User: My target is a TrmB N-terminal domain-containing transcription regulator: MAKRVYIADMEKALKEGKKPIELLNVILGFLNFKPIEIKIYNLLLNSSLTIKQIQNLLNLSERTIRKYIRRLDQEGFIIKKVEEGKRLKYVYTAVPVQEAWKKVKRKIQEILDETTRVLK
The starting nanobody is: QVQLVESGGGLVQAGGSLRLSCAASGSDFTFDYMGWYRQAPGKQRELVAAIKSSGSTTQGDFVKGRFTISRGNAKNTVYLQMNSLSVEDTAVYYCAAYLNISFYYLFGYWGQGTQVTVSS

The two are predicted to dock like this:
Amino acid sequence: MAKRVYIADMEKALKEGKKPIELLNVILGFLNFKPIEIKIYNLLLNSSLTIKQIQNLLNLSERTIRKYIRRLDQEGFIIKKVEEGKRLKYVYTAVPVQEAWKKVKRKIQEILDETTRVLK
Amino acid sequence: QVQLVESGGGLVQAGGSLRLSCAASGSDFTFDYMGWYRQAPGKQRELVAAIKSSGSTTQGDFVKGRFTISRGNAKNTVYLQMNSLSVEDTAVYYCAAYLNISFYYLFGYWGQGTQVTVSS
């Protein structure tokens, strides 16, 4: 059961002085990232993990993880790297919170600019 | 305020053993998983082993059966038994604990790290 994030939830988080990662997570919810996508981003924020490790830690199938990894990768929130000293073995890591926020700001601004143009 | 305190690191000869301990204080939470990560100079932080609240475990491929993670009798305490150590195991070992705070968020807590040095 997915829950939506409302503007009021973002305002509350700011009033409470939430940490930067907590604020980013609320905003990702506002942009319709699924709860599990947000959890994968957070899991990868300070470490590099393989698909198998992500599966085990979150108790999800490989198909499910690869599905959500695809969106996070397409949006630029995670990076795929070759595991050092291994052939054809990939690890994933999240981009830093500051870089992720920069991407979110750009996307929101683009939406606002386009909306303004259409509403003339 | 959650604090993770690692202990048991130090200098050991190749082939030797060490037992790392980690205890979380400042919270009544039962974490969704606790575990150990390591980082050698110039390398990425990588998963060593983690144990979920269910008791199931996951570990890095490099462990090759040499390390065992377990829970202590005290709440939010984990141990890492490291056997057959080699110089490649030299790194700072970090305890980490993860908590699902809400439907949307997975929050990670990290210790300061304990140095493990394996001499040949």
Where do they meet?

Advisor: Every structure and binding outcome here is predicted, not measured. The binder's CDR3 lies against target helices bearing Glu22, Asn25, Val26, Lys39 and Leu43. CDR1 and CDR2 gather around target Asn56 and Leu57, while the framework meets target Ser48 and Lys89. Numbering is sequential along each chain.

User: Does Asn100→Thr/Phe107→Arg make this binder stickier to the target?

Advisor: Yes, it is predicted to be stickier, and becomes the running best. In CDR3, Thr100 keeps the hydrogen bond to target Lys39 and adds packing. Arg107 forms a salt bridge with target Glu22, plausibly suiting that acid better than phenylalanine's ring. Either replacement could carry the gain.

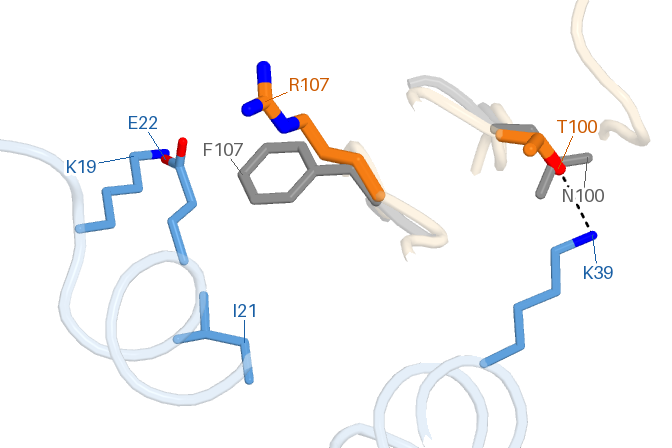
Asn100→Thr/Phe107→Arg near target Glu22 and Lys39, with old side chains gray, new ones orange and target residues blue. Throughout, dashed lines are the polar contacts of just the one model drawn; some don't hold up in repeat predictions, and the text doesn't count them.

User: Can I order Tyr98→Arg/Tyr105→Lys on that running best without worrying about losing binding?

Advisor: No, predicted binding drops sharply. Binder Tyr98 rests on target Leu43, and Tyr105 on target Glu22 and Asn25. The variant cannot be placed reliably, but flexible, charged chains may substitute poorly for these CDR3 rings.

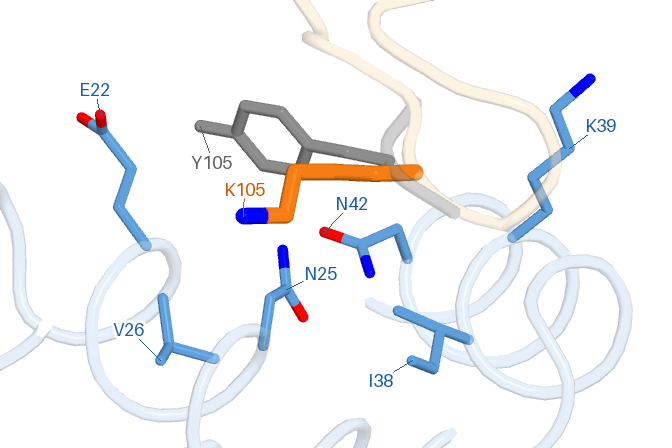
Tyr105→Lys, overlaid on the earlier pose, near target Glu22 and Asn25.

User: Would Ala50→Arg/Tyr105→Phe be worth keeping for binding purposes?

Advisor: No, modelled binding declines steeply, with no dependable pose. Ala50 in CDR2 only grazes target Leu57, where arginine might be too bulky. Phenylalanine keeps the binder's ring at 105 but removes its hydroxyl. Their effects cannot be separated.

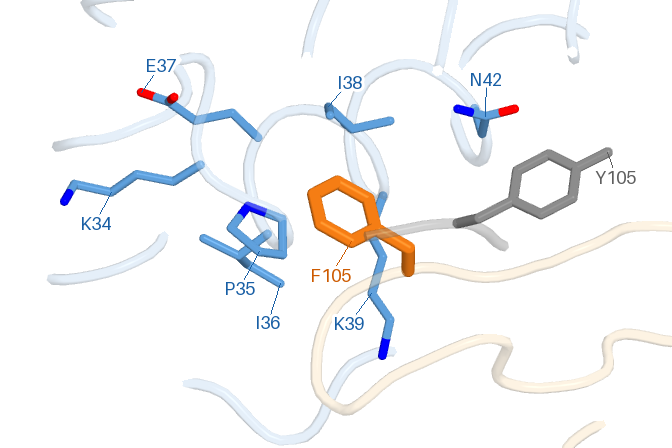
Tyr105→Phe, overlaid on the earlier pose, near target Ile38 and Lys39.

User: True or false: Phe103→Arg/Leu106→Gly strengthens binding.

Advisor: False; computed binding gets much weaker, and placement is uncertain. Binder Phe103 only brushes target Pro35 and Lys39, but Leu106 lies against target Lys39 and Leu43. Glycine removes that side chain, while arginine may bring unwelcome positive charge near the lysine.

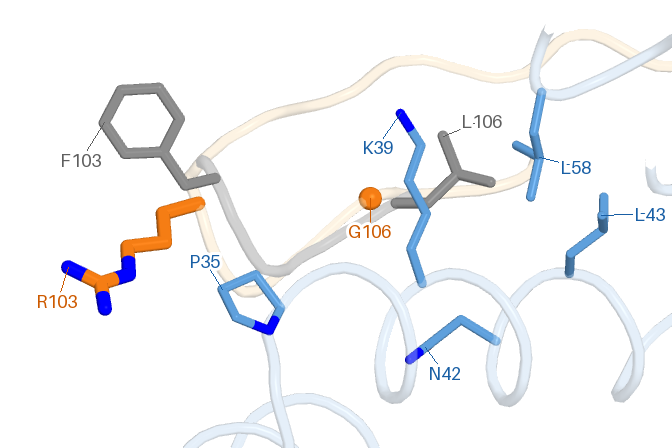
Phe103→Arg/Leu106→Gly near target Pro35, Lys39 and Leu43.

User: True or false: Lys52→Arg/Leu106→Gly would boost affinity.

Advisor: False; predicted affinity goes down. In CDR2, Lys52 hydrogen-bonds to target Asn59 and the Asn56 backbone; arginine bonds to the target's Leu57 backbone instead. Gly106 loses leucine's contacts, and the framework's hydrogen bonds to target Ser48 disappear. New contacts with target Asn46 and Gln53 apparently do not compensate.

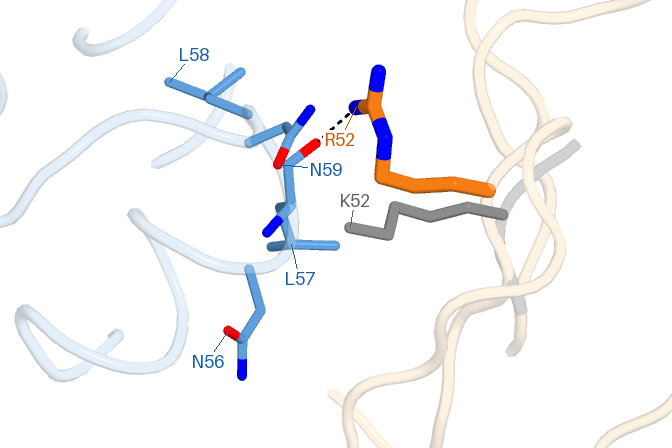
Lys52→Arg near target Asn56, Leu57 and Asn59.

User: Does Phe103→Trp/Tyr105→His make the binder stickier?

Advisor: Yes, it is modelled as stickier, and becomes the running best. The larger Trp103 reaches target Arg4, while His105 still packs against target Glu22 and hydrogen-bonds to Asn25. Extra ring surface, the polar contact or both may help.

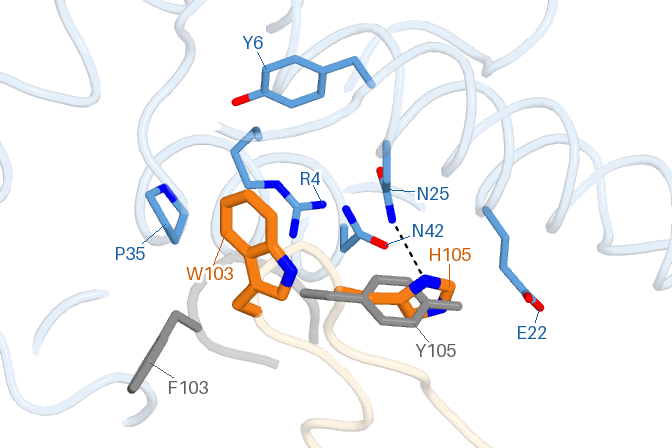
Phe103→Trp/Tyr105→His near target Arg4, Glu22 and Asn25.

User: Can I order Tyr33→Leu/Lys52→Gln without risking binding?

Advisor: No, binding is expected to fall substantially. Tyr33 in CDR1 spans target Leu43 and Leu57; leucine reaches only the latter. Gln52 bonds to the target backbone at Asn56 and Leu57 but gives up Asn59. The framework also loses contacts with target Ser48, which may contribute.

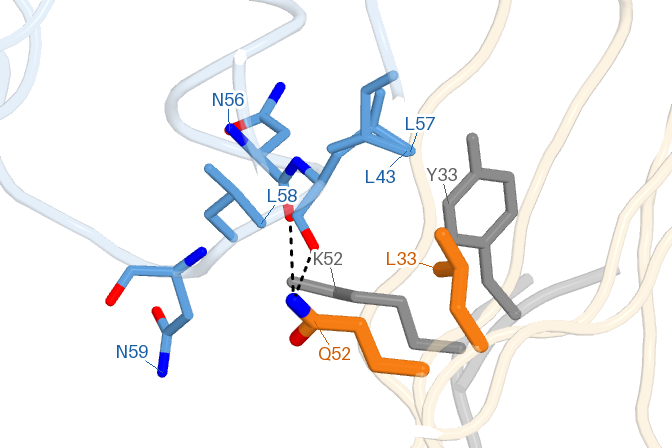
Tyr33→Leu/Lys52→Gln near target Leu43, Leu57 and Asn59.

User: If Tyr33→His were adopted alone, would it be worth keeping?

Advisor: Yes, predicted binding improves, making this the running best. Binder His33 keeps the contact with target Leu57 and loses Leu43. The gain belongs to this replacement, though the contacts do not explain it.

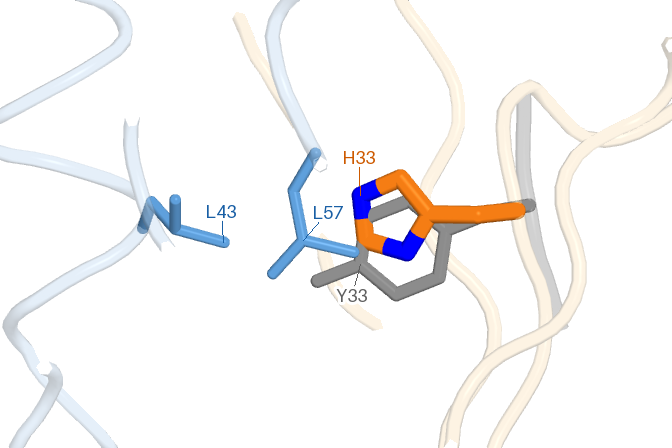
Tyr33→His near target Leu43 and Leu57.

User: True or false: Tyr98→Thr/Tyr104→Trp strengthens binding.

Advisor: False; modelled binding weakens greatly, leaving no trustworthy arrangement. Tyr104 in CDR3 nestles among target Arg4, Asn25, Val26, Pro35 and Ile38. Tryptophan may overfill that space, and Thr98 may fall short of target Leu43.

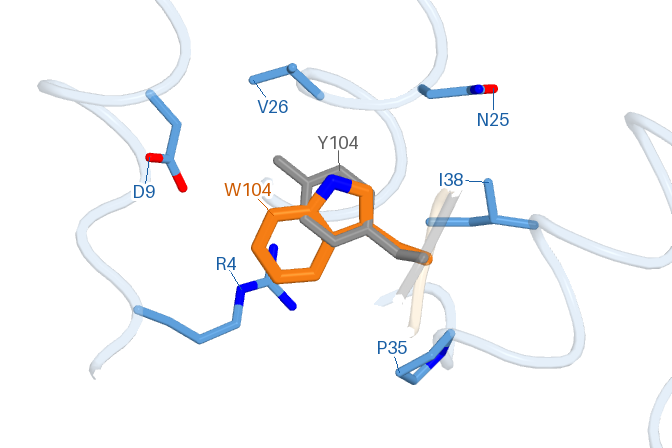
Tyr104→Trp, overlaid on the earlier pose, near target Val26 and Ile38.

User: True or false: Lys52→His/Tyr104→Ile would boost affinity.

Advisor: False; computed affinity goes far down. Binder His52 touches target Asn59 but makes none of lysine's hydrogen bonds. Ile104 keeps only target Val26 and Ile38, suggesting that hydrophobicity alone cannot replace the ring's reach.

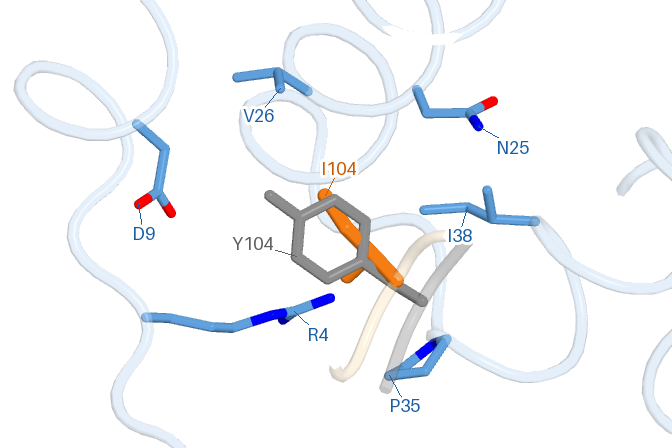
Tyr104→Ile near target Val26, Pro35 and Ile38.

User: Does Thr57→Tyr/Thr58→Lys make the binder stickier?

Advisor: No, it is predicted to be far less sticky. In CDR2, Thr57 skims target Asn56, and Thr58 sits against target Asn56 and Leu57. Larger side chains might crowd this helix, though no reliable pose shows it.

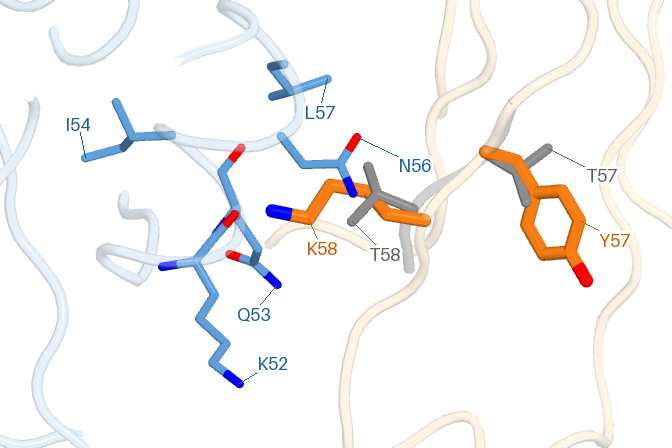
Thr57→Tyr/Thr58→Lys, overlaid on the earlier pose, near target Asn56 and Leu57.

User: Can I order Lys52→Tyr without worrying about binding?

Advisor: No, expected binding drops heavily, with no convincing placement. Binder Lys52 hydrogen-bonds to target Asn56 and Asn59, and a rigid ring probably cannot reproduce the reach of its flexible, amine-tipped chain.

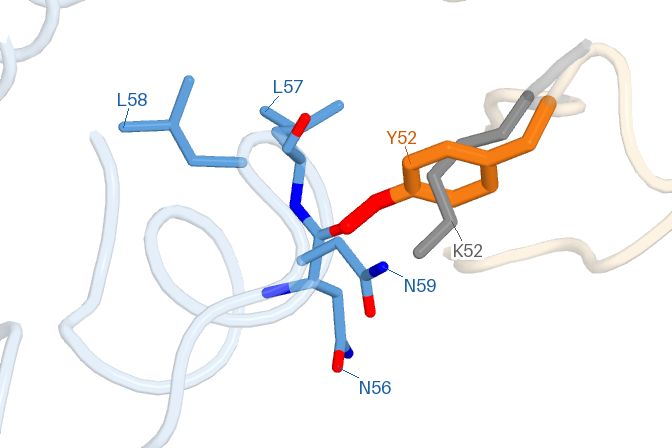
Lys52→Tyr near target Asn56 and Asn59.

User: Would His33→Trp/Leu106→Asp be worth adopting?

Advisor: No, predicted binding declines severely, and the pose is unresolved. Trp33 may be too large beside target Leu57. Asp106 puts a short, charged group where leucine meets target Lys39 and Leu43, probably a poor trade despite the nearby positive charge.

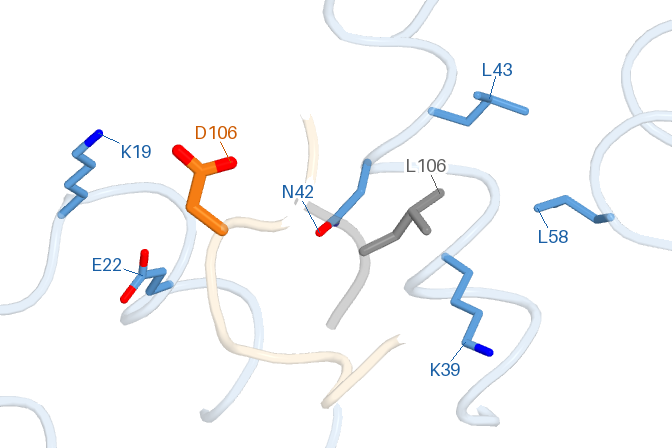
Leu106→Asp, overlaid on the earlier pose, near target Lys39 and Leu43.

User: True or false: His33→Val/Tyr104→Asp strengthens binding.

Advisor: False; computed binding is far weaker, without a dependable structure. The binder gives up one ring against target Leu57 and another among target Val26, Pro35 and Ile38, where burying aspartate would likely be costly.

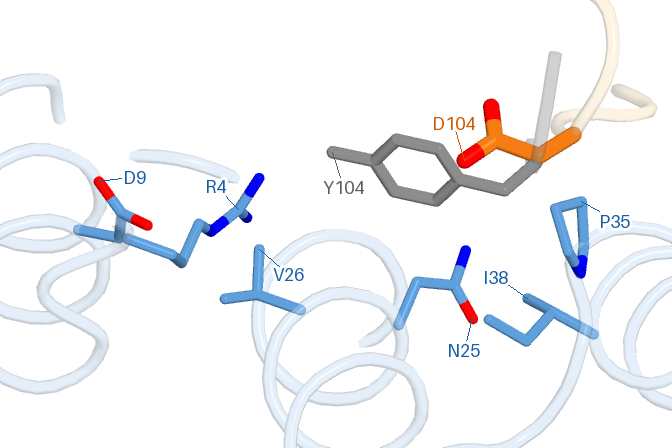
Tyr104→Asp near target Val26, Pro35 and Ile38.

User: True or false: Arg107→Pro would boost affinity.

Advisor: False; predicted affinity plunges, and the binder has no clear placement. Proline cannot make arginine's salt bridge with target Glu22, and its constrained backbone may distort CDR3.

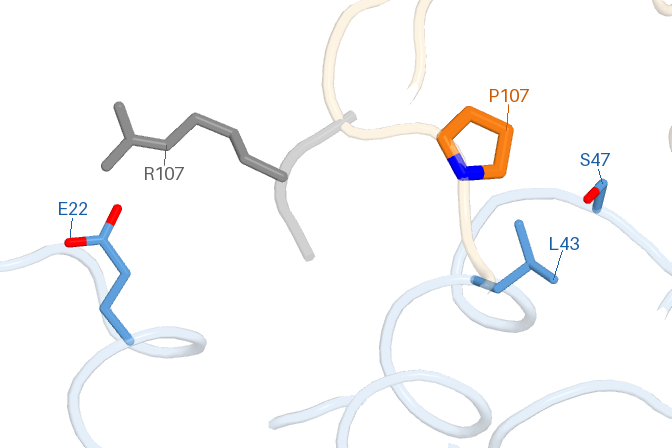
Arg107→Pro, overlaid on the earlier pose, near target Glu22.

User: Does Tyr104→Thr/Leu106→Ile make the binder stickier?

Advisor: No, it is modelled as much less sticky. Of tyrosine's partners, Thr104 retains only target Val26. Ile106 touches target Ile38, Lys39 and Asn42 but loses Leu43 and the backbone hydrogen bond to Asn42. A new salt bridge from binder Asp32 to target Lys39 apparently cannot offset the losses.

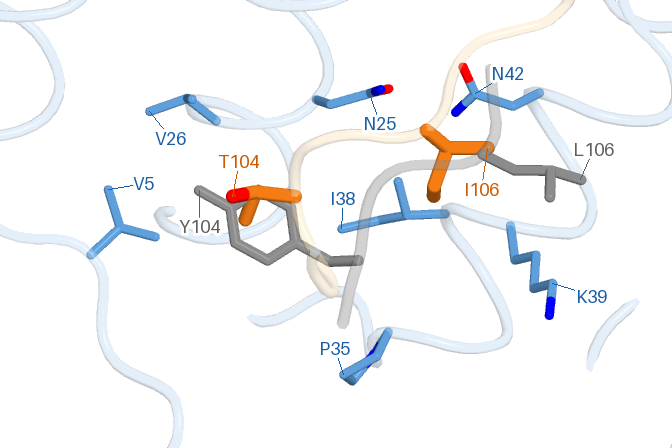
Tyr104→Thr/Leu106→Ile near target Val26, Ile38 and Lys39.

User: Can I order Thr58→Ala/Tyr98→Arg without losing binding?

Advisor: No, binding is expected to drop sharply, with the geometry left uncertain. Ala58 offers less surface to target Asn56 and Leu57, while Arg98 trades a ring for a charge beside the target's nonpolar Leu43. Either could be responsible.

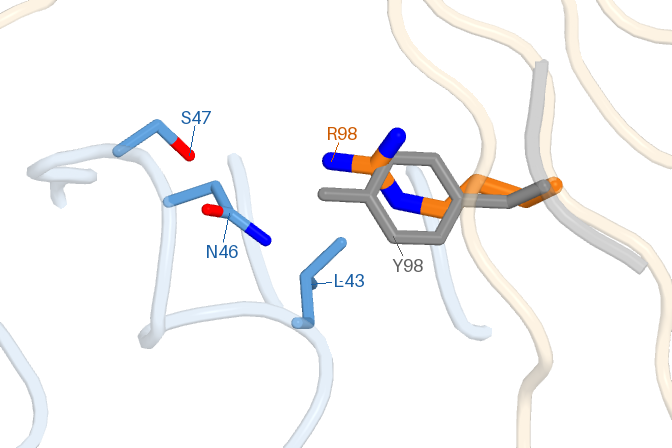
Tyr98→Arg, overlaid on the earlier pose, near target Leu43.

User: If His105→Tyr/Arg107→Lys were adopted, would it be worth keeping?

Advisor: Yes, predicted binding improves, and it becomes the running best. Tyr105 lies against target Ile21 and Glu22, where histidine meets Glu22 and Asn25. Lys107 loses the salt bridge and sits near the target's like-charged Lys19, which does not explain a gain. Binder Trp103 shifts from target Arg4 to Lys3, Val5 and Gly29, so CDR3 repacking may outweigh that cost.

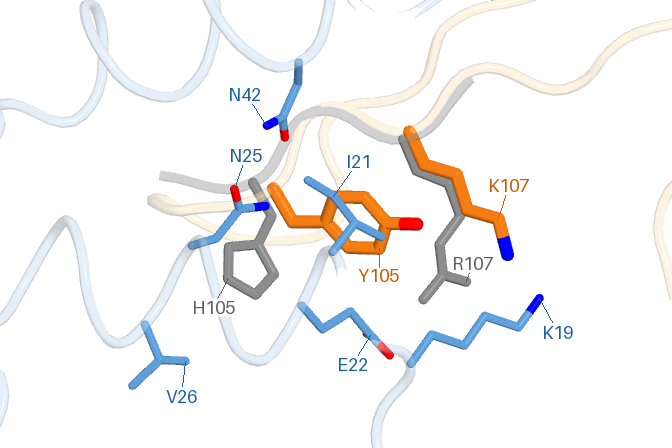
His105→Tyr/Arg107→Lys near target Lys19, Ile21 and Glu22.

User: Which design ranks highest overall?

Advisor: The one from that trial, carrying Tyr33→His/Asn100→Thr/Phe103→Trp/Phe107→Lys relative to the start. Its predicted binding is far better than the start's, and its interface is confidently modelled: QVQLVESGGGLVQAGGSLRLSCAASGSDFTFDHMGWYRQAPGKQRELVAAIKSSGSTTQGDFVKGRFTISRGNAKNTVYLQMNSLSVEDTAVYYCAAYLTISWYYLKGYWGQGTQVTVSS

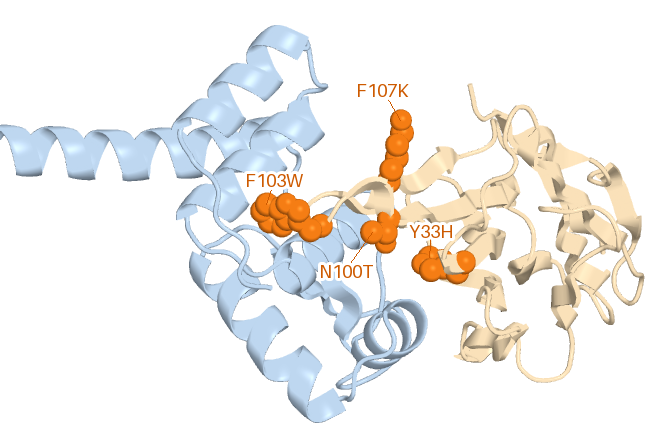
The whole final complex, with the target pale blue, the binder pale orange and side chains that differ from the start as orange spheres.

User: What does this target want from a binder?

Advisor: The predictions favor aromatic and nonpolar packing from CDR3: Tyr98 and Leu106 on target Leu43, Trp103 near target Val5 and Pro35, Tyr104 on target Asn25 and Val26, and tyrosine or histidine at 105 beside target Glu22. They also favor Thr100 bonding to target Lys39, and lysine or arginine at binder position 107, where a salt bridge appears optional.

Elsewhere, they favor His33 against target Leu57, a flexible Lys52 bonding to target Asn56 and Asn59, a compact Thr58 alongside, and intact framework bonds to target Ser48.

They most clearly disfavor tyrosine at binder position 52 and proline at 107, each tried alone. Replacing binder Tyr98, Tyr104 or Leu106, or adding bulk in CDR2, also looks unfavorable, though that evidence comes from paired replacements.